# Nanobody mutations against Activator of Hsp90 ATPase homologue 1/2-like C-terminal domain-containing protein

Target, from Promicromonospora: MNAKDYDLQVERDIDGAAGNVFDAFLAVYDEPLPDWVLHSERDLRVGGVWDITFRPPGADAFQEHRVFTAIDRPHRLEYSAAIHEAGGRTYETAVVLLITEAGDRSQAQLTQSGFPDEQTRDEFAAAWPDVLDLIPARITQ

Starting nanobody, numbered sequentially rather than by an antibody scheme: QVQLQESGGGLVQPGGSLRLSCAASGSISSFFVIGWYRQPPGKQREWVATITRKGKLAYADSVKGRFAISRDNAKNTVYLQMNDLKPEDTAVYYCNAFLRGVQSWGQGTQVTVSS

All structures and binding effects here are computational estimates, and none has been tested experimentally.

## CDR3 and its CDR1 neighbors

The first mutant combines F32Y, R100Q and V102L. The binder's Phe32 rests on target Phe62, Arg100 forms salt bridges with target Glu85 and Glu123, and Val102 lies against target Ala127, Asp130 and Val131. Predicted affinity falls, so the starting design remains the baseline. The pose shifts, and although Tyr32 and Gln100 find hydrogen bonds to the target backbone, these probably cannot replace the salt bridges lost from positions 100 and 53.

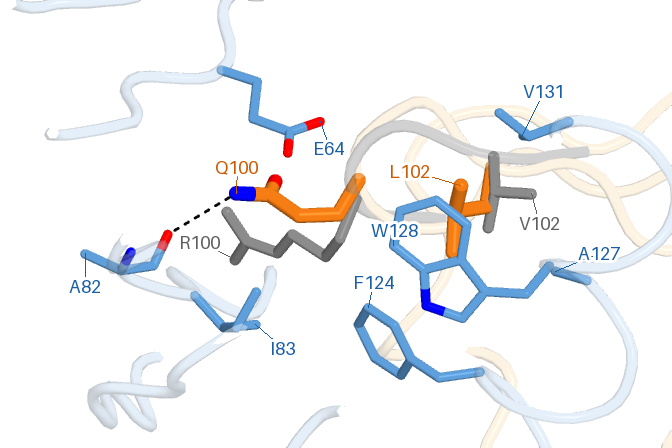
R100Q and V102L near target Ile83, Phe124 and Trp128, with the old binder overlaid on the new pose (old side chains gray, new orange, target blue). In every panel, a dashed line is a polar contact in that particular model; the text goes by what most predictions agree on, which may be fewer bonds.

V33I, L99P, G101D and V102S alter Val33, which meets target Pro56 and Ala59; Leu99, against target Glu123 and Ala127; Gly101, whose backbone hydrogen-bonds to target Tyr29; and Val102. The mutant scores far below the baseline and has no reliable pose. Proline and the loss of glycine may distort CDR3.

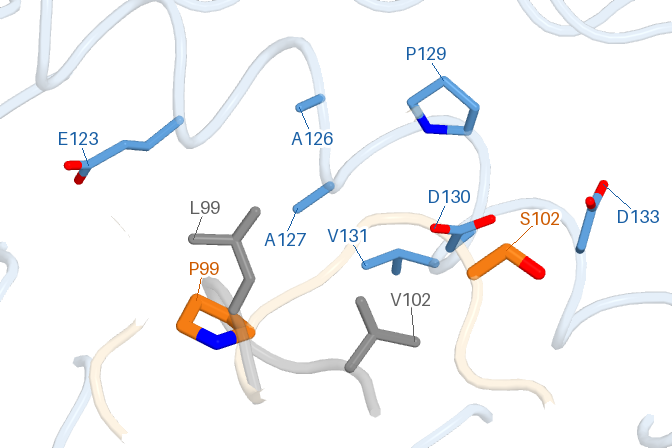
V102S and L99P overlaid on the earlier pose, near target Glu123, Ala127 and Asp130.

In S29D, F32L, I34M and L99G, Phe32 and Leu99 give up the side chains just described, while Ser29 only grazes target Gln119 and Ile34 has no lasting contact. This mutant outperforms in silico and becomes the baseline. Leu32 retains target Phe62, and Gly99 merely brushes it. The binder's Phe98 trades target Phe54 for Pro57, and Gln1 gains a hydrogen bond to target Asp133. A more flexible CDR3 may settle better, but no mutation is isolated.

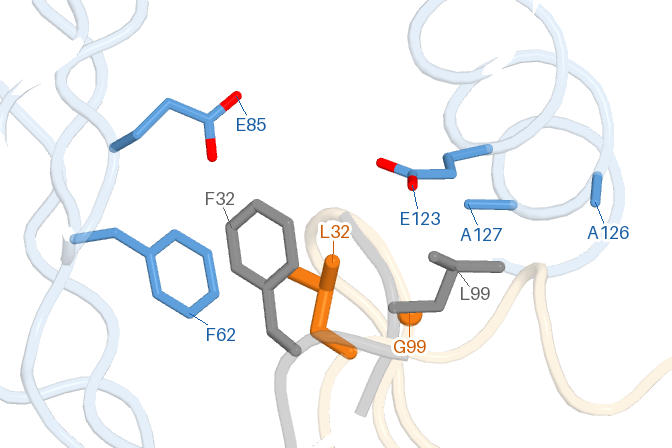
F32L and L99G beside target Phe62, Glu123 and Ala127.

L32R, F98M and V102M replace Leu32, Val102 and Phe98, whose ring sits against target Trp36, Pro56 and Pro57. Predicted affinity drops sharply, and the baseline stands. No dependable pose emerges, perhaps because the mutant puts a charge by target Phe62 and removes an aromatic anchor.

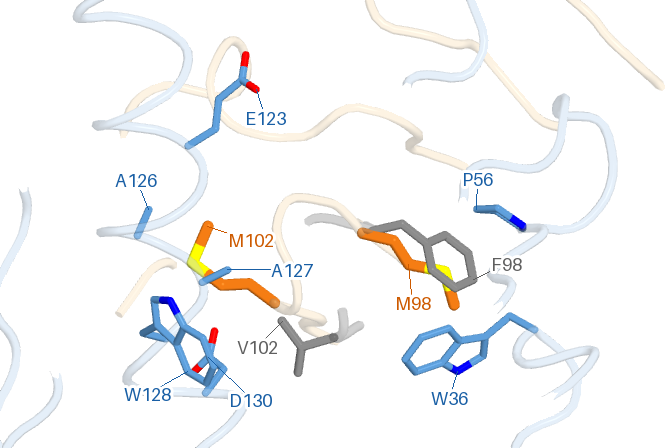
F98M and V102M overlaid on the earlier pose, near target Trp36, Pro56 and Ala127.

Next come S30P, V33H, R100K and G101L. Ser30 lightly touches target Glu123 and Ala126, while Val33, Arg100 and Gly101 hold their original contacts. The combination is predicted to destabilize the complex severely and is dropped. Its pose is uncertain, but keeping a positive charge at 100 is evidently not enough to rescue this set.

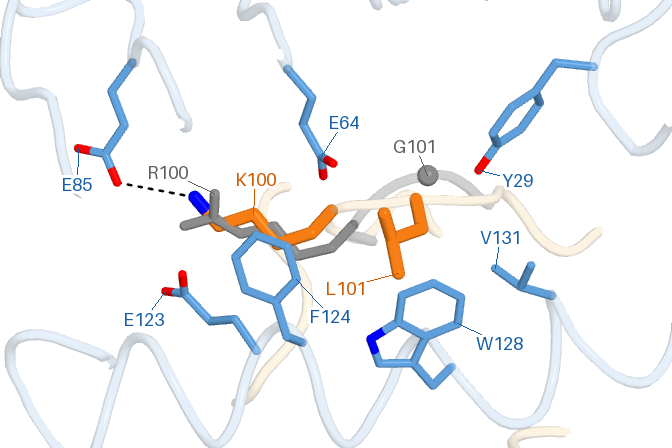
R100K and G101L among target Tyr29, Glu85 and Glu123.

## CDR2 and the target's Pro57 loop

T50W replaces a threonine that hydrogen-bonds to the backbone of target Pro57 and lies against Gly58. It scores far below the baseline, which is kept. The model cannot place this mutant with confidence. Tryptophan lacks the hydroxyl and is probably too bulky this close to the target loop.

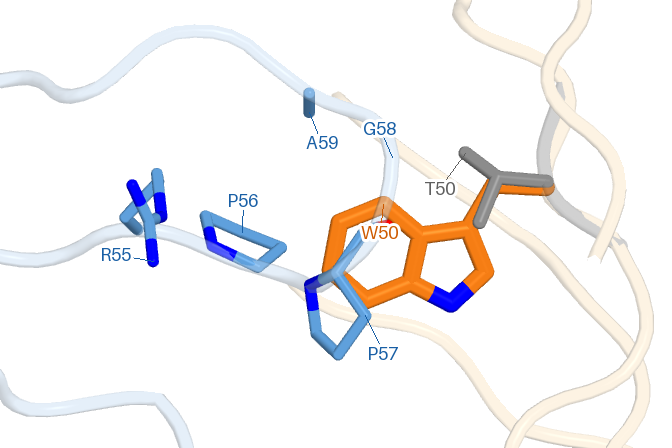
T50W overlaid on the earlier pose, beside target Pro57 and Gly58.

## The binder loops along the Glu123 helix

S30K, V33T, R100T and G101L again change the lightly engaged Ser30, Val33 by target Pro56, the salt-bridging Arg100 and Gly101 by target Tyr29. This mutant underperforms badly in silico and is set aside without a trustworthy pose. Losing arginine while crowding position 101 is a plausible cause.

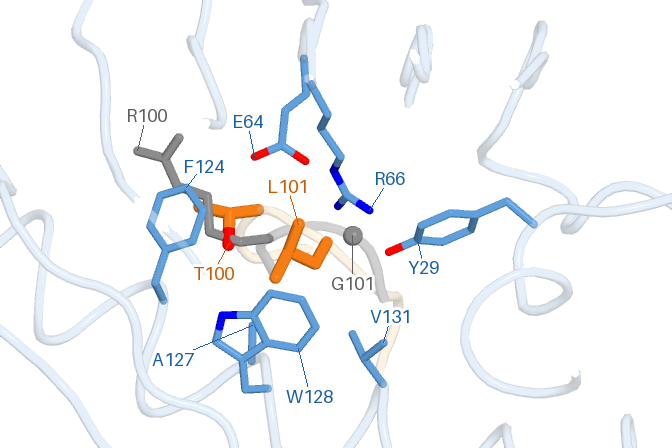
R100T and G101L near target Tyr29, Glu64 and Phe124.

D29S, S30R and L32N act on Asp29 and Ser30, which skim the target helix around Glu123, and Leu32 on target Phe62. Predicted affinity falls, leaving the baseline unchanged. Arg30 adds a hydrogen bond to the backbone of target Glu123, but Asn32 hardly reaches Phe62, and Gln1 loses target Asp133. The lost nonpolar contact at 32 may outweigh the gain.

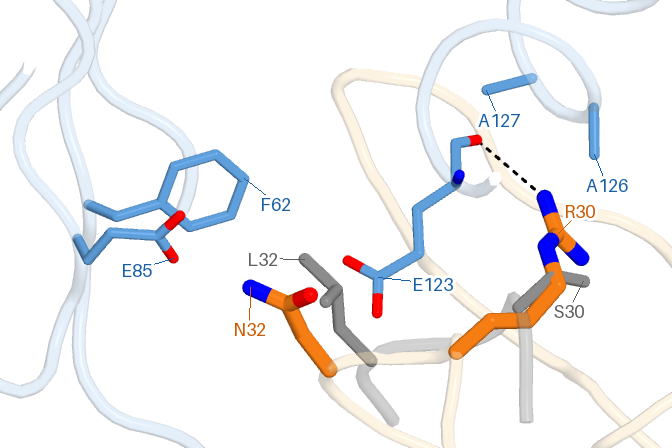
S30R and L32N with target Phe62, Glu123 and Ala126.

S30N, R53K, G99A and G101N change Ser30, both CDR3 glycines (by target Phe62 and Tyr29) and Arg53, which pairs with target Glu123. The mutant scores below the baseline and is not retained. Lys53 keeps the salt bridge, Asn30 hydrogen-bonds to target Gln119, Ala99 meets target Ala127, and Asn101 reaches target Phe54 and Val131. These added contacts do not explain the result; the loop may need its glycines' flexibility.

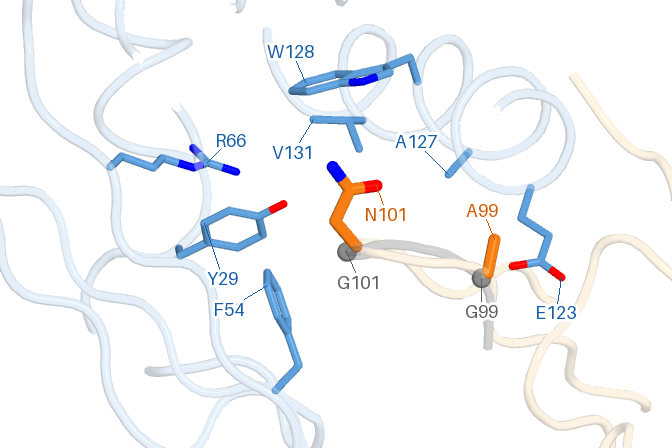
G101N and G99A near target Tyr29, Phe54, Ala127 and Val131.

S30K, V33A and R53K revisit Ser30 at the helix, Val33 against target Pro56 and Ala59, and the Arg53 salt bridge. Predicted affinity rises, and this mutant becomes the baseline. Lys30 lies along target Asp122, Glu123 and Ala126, and Lys53 still pairs with Glu123. Ala33 loses steady contact, but the binder's Thr52 now meets target Ala59. Fuller coverage of the helix may help, though the credit cannot be divided.

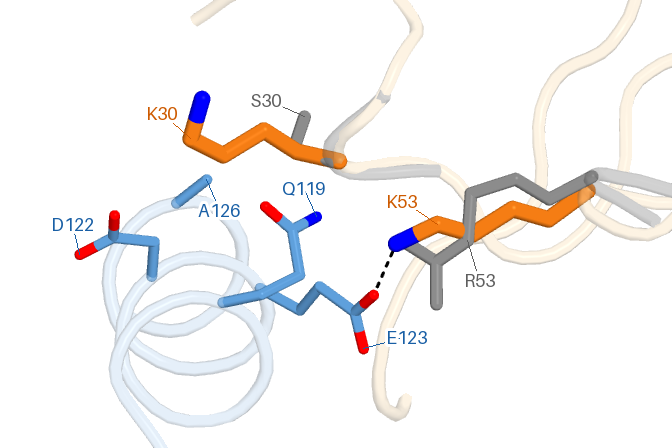
S30K and R53K facing target Asp122, Glu123 and Ala126.

K30I then replaces the lysine lying along that helix. It is predicted to stabilize the complex and is carried forward. Ile30 keeps target Glu123 and Ala126 but no longer covers Asp122. The lysine formed no salt bridge despite its acidic neighbors, so a compact nonpolar side chain probably suits this spot better.

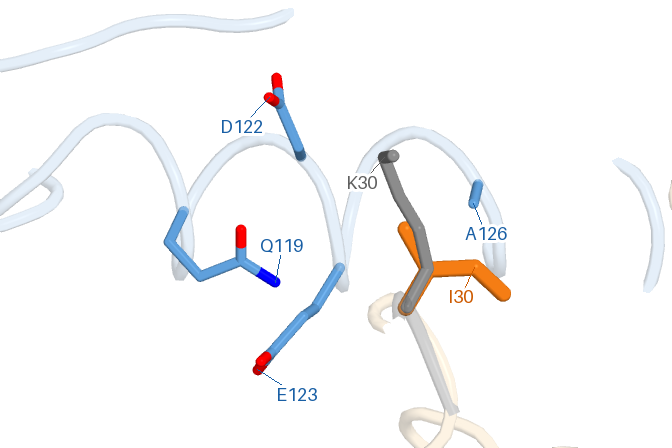
K30I beside target Asp122, Glu123 and Ala126.

## Around the target's Trp36 and Pro57–Phe62 stretch

L32R, K56Y and V102F replace Leu32 on target Phe62, Lys56 in its salt bridge with target Asp60, and Val102 on the helix bearing target Val131. The mutant scores far below the baseline and is discarded. Arg32 still touches Phe62, but Tyr56 has no stable partner and Phe102 loses Val131. The binder's Asp29 also loses a backbone hydrogen bond to target Gln119. Several losses probably add up.

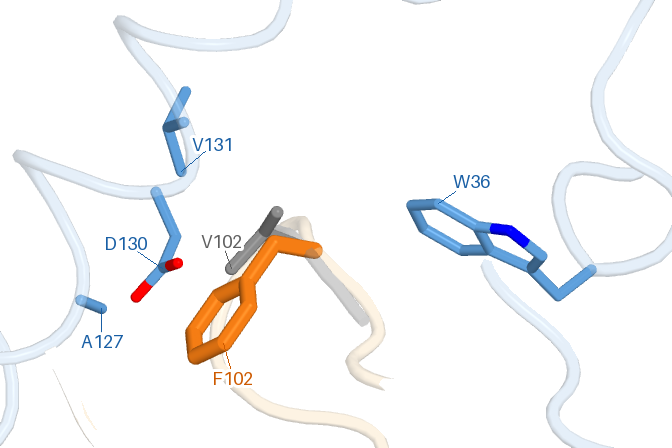
V102F near target Trp36, Ala127, Asp130 and Val131.

T50F returns to the threonine bonded to the backbone of target Pro57. It underperforms in silico, so Thr50 stays. Phe50 touches Pro57 but cannot make the hydrogen bond. The binder's Trp47 loses target Pro57 and Gly58, and Lys56 loses target Asp60, suggesting that the ring pushes this face away from the loop.

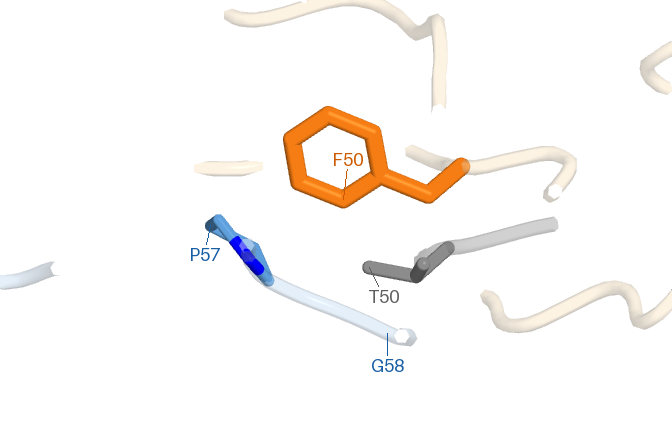
T50F next to target Pro57 and Gly58.

F98G, R100H, G101P and V102A rewrite the CDR3 residues that contact target Trp36, Glu85, Tyr29 and Val131, respectively. Predicted affinity falls steeply, no credible pose is found, and the baseline holds. Removing the ring and the arginine while stiffening the backbone likely leaves the loop little grip.

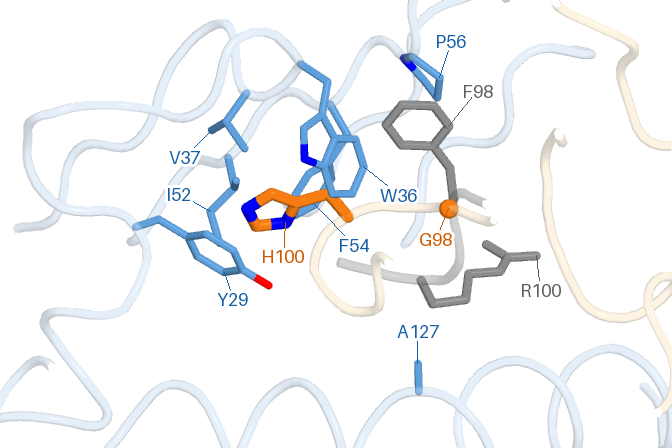
R100H and F98G overlaid on the earlier pose, near target Tyr29, Trp36 and Pro56.

F98S changes only the ring lying against target Trp36, Pro56 and Pro57. It is predicted to destabilize the complex greatly and is not kept. The pose moves, and Ser98 makes no consistent contact. This single mutation supports the reading of Phe98 as a hydrophobic anchor.

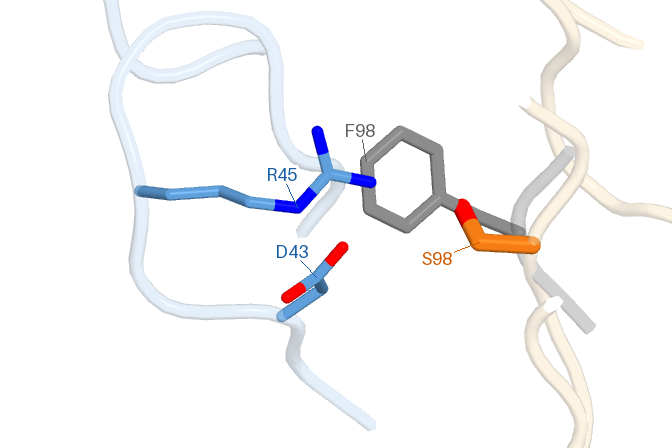
F98S with the old binder overlaid on the new pose, showing target Asp43 and Arg45.

## The resulting interface

The best design carries S29D, S30I, F32L, V33A, I34M, R53K and L99G. It scores far above the starting nanobody, with a confidently predicted interface.

Final sequence: QVQLQESGGGLVQPGGSLRLSCAASGSIDIFLAMGWYRQPPGKQREWVATITKKGKLAYADSVKGRFAISRDNAKNTVYLQMNDLKPEDTAVYYCNAFGRGVQSWGQGTQVTVSS

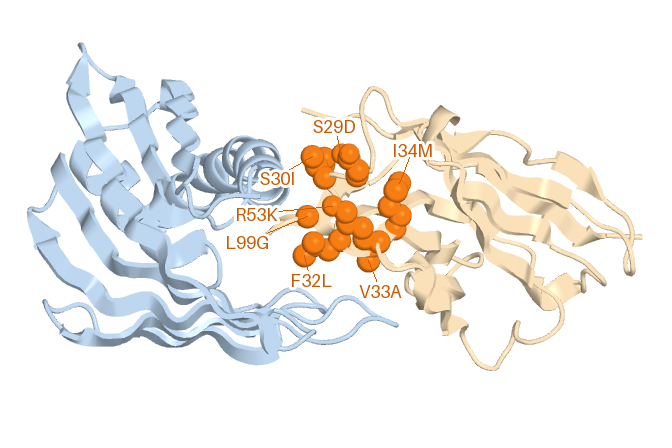
The final complex, with the target pale blue, the binder pale orange and side chains that differ from the start as orange spheres.

The predictions favor an aromatic ring at binder position 98 against target Trp36, Pro56 and Pro57, and a small hydroxyl side chain at 50 for the Pro57 backbone. They also favor isoleucine over lysine at 30, beside target Glu123 and Ala126. Each of these rests on single mutations.

Evidence from combined mutations is less certain. It favors positive residues facing the target's acids: Arg100 for Glu85 and Glu123, lysine or arginine at 53 for Glu123, and Lys56 for Asp60. The best models also keep nonpolar Leu32 on target Phe62, Val102 against target Ala127 and Val131, and glycines at 99 and 101. The predictions argue against bulky rings at 50, loss of the ring at 98, polar or charged residues at 32, and proline in CDR3.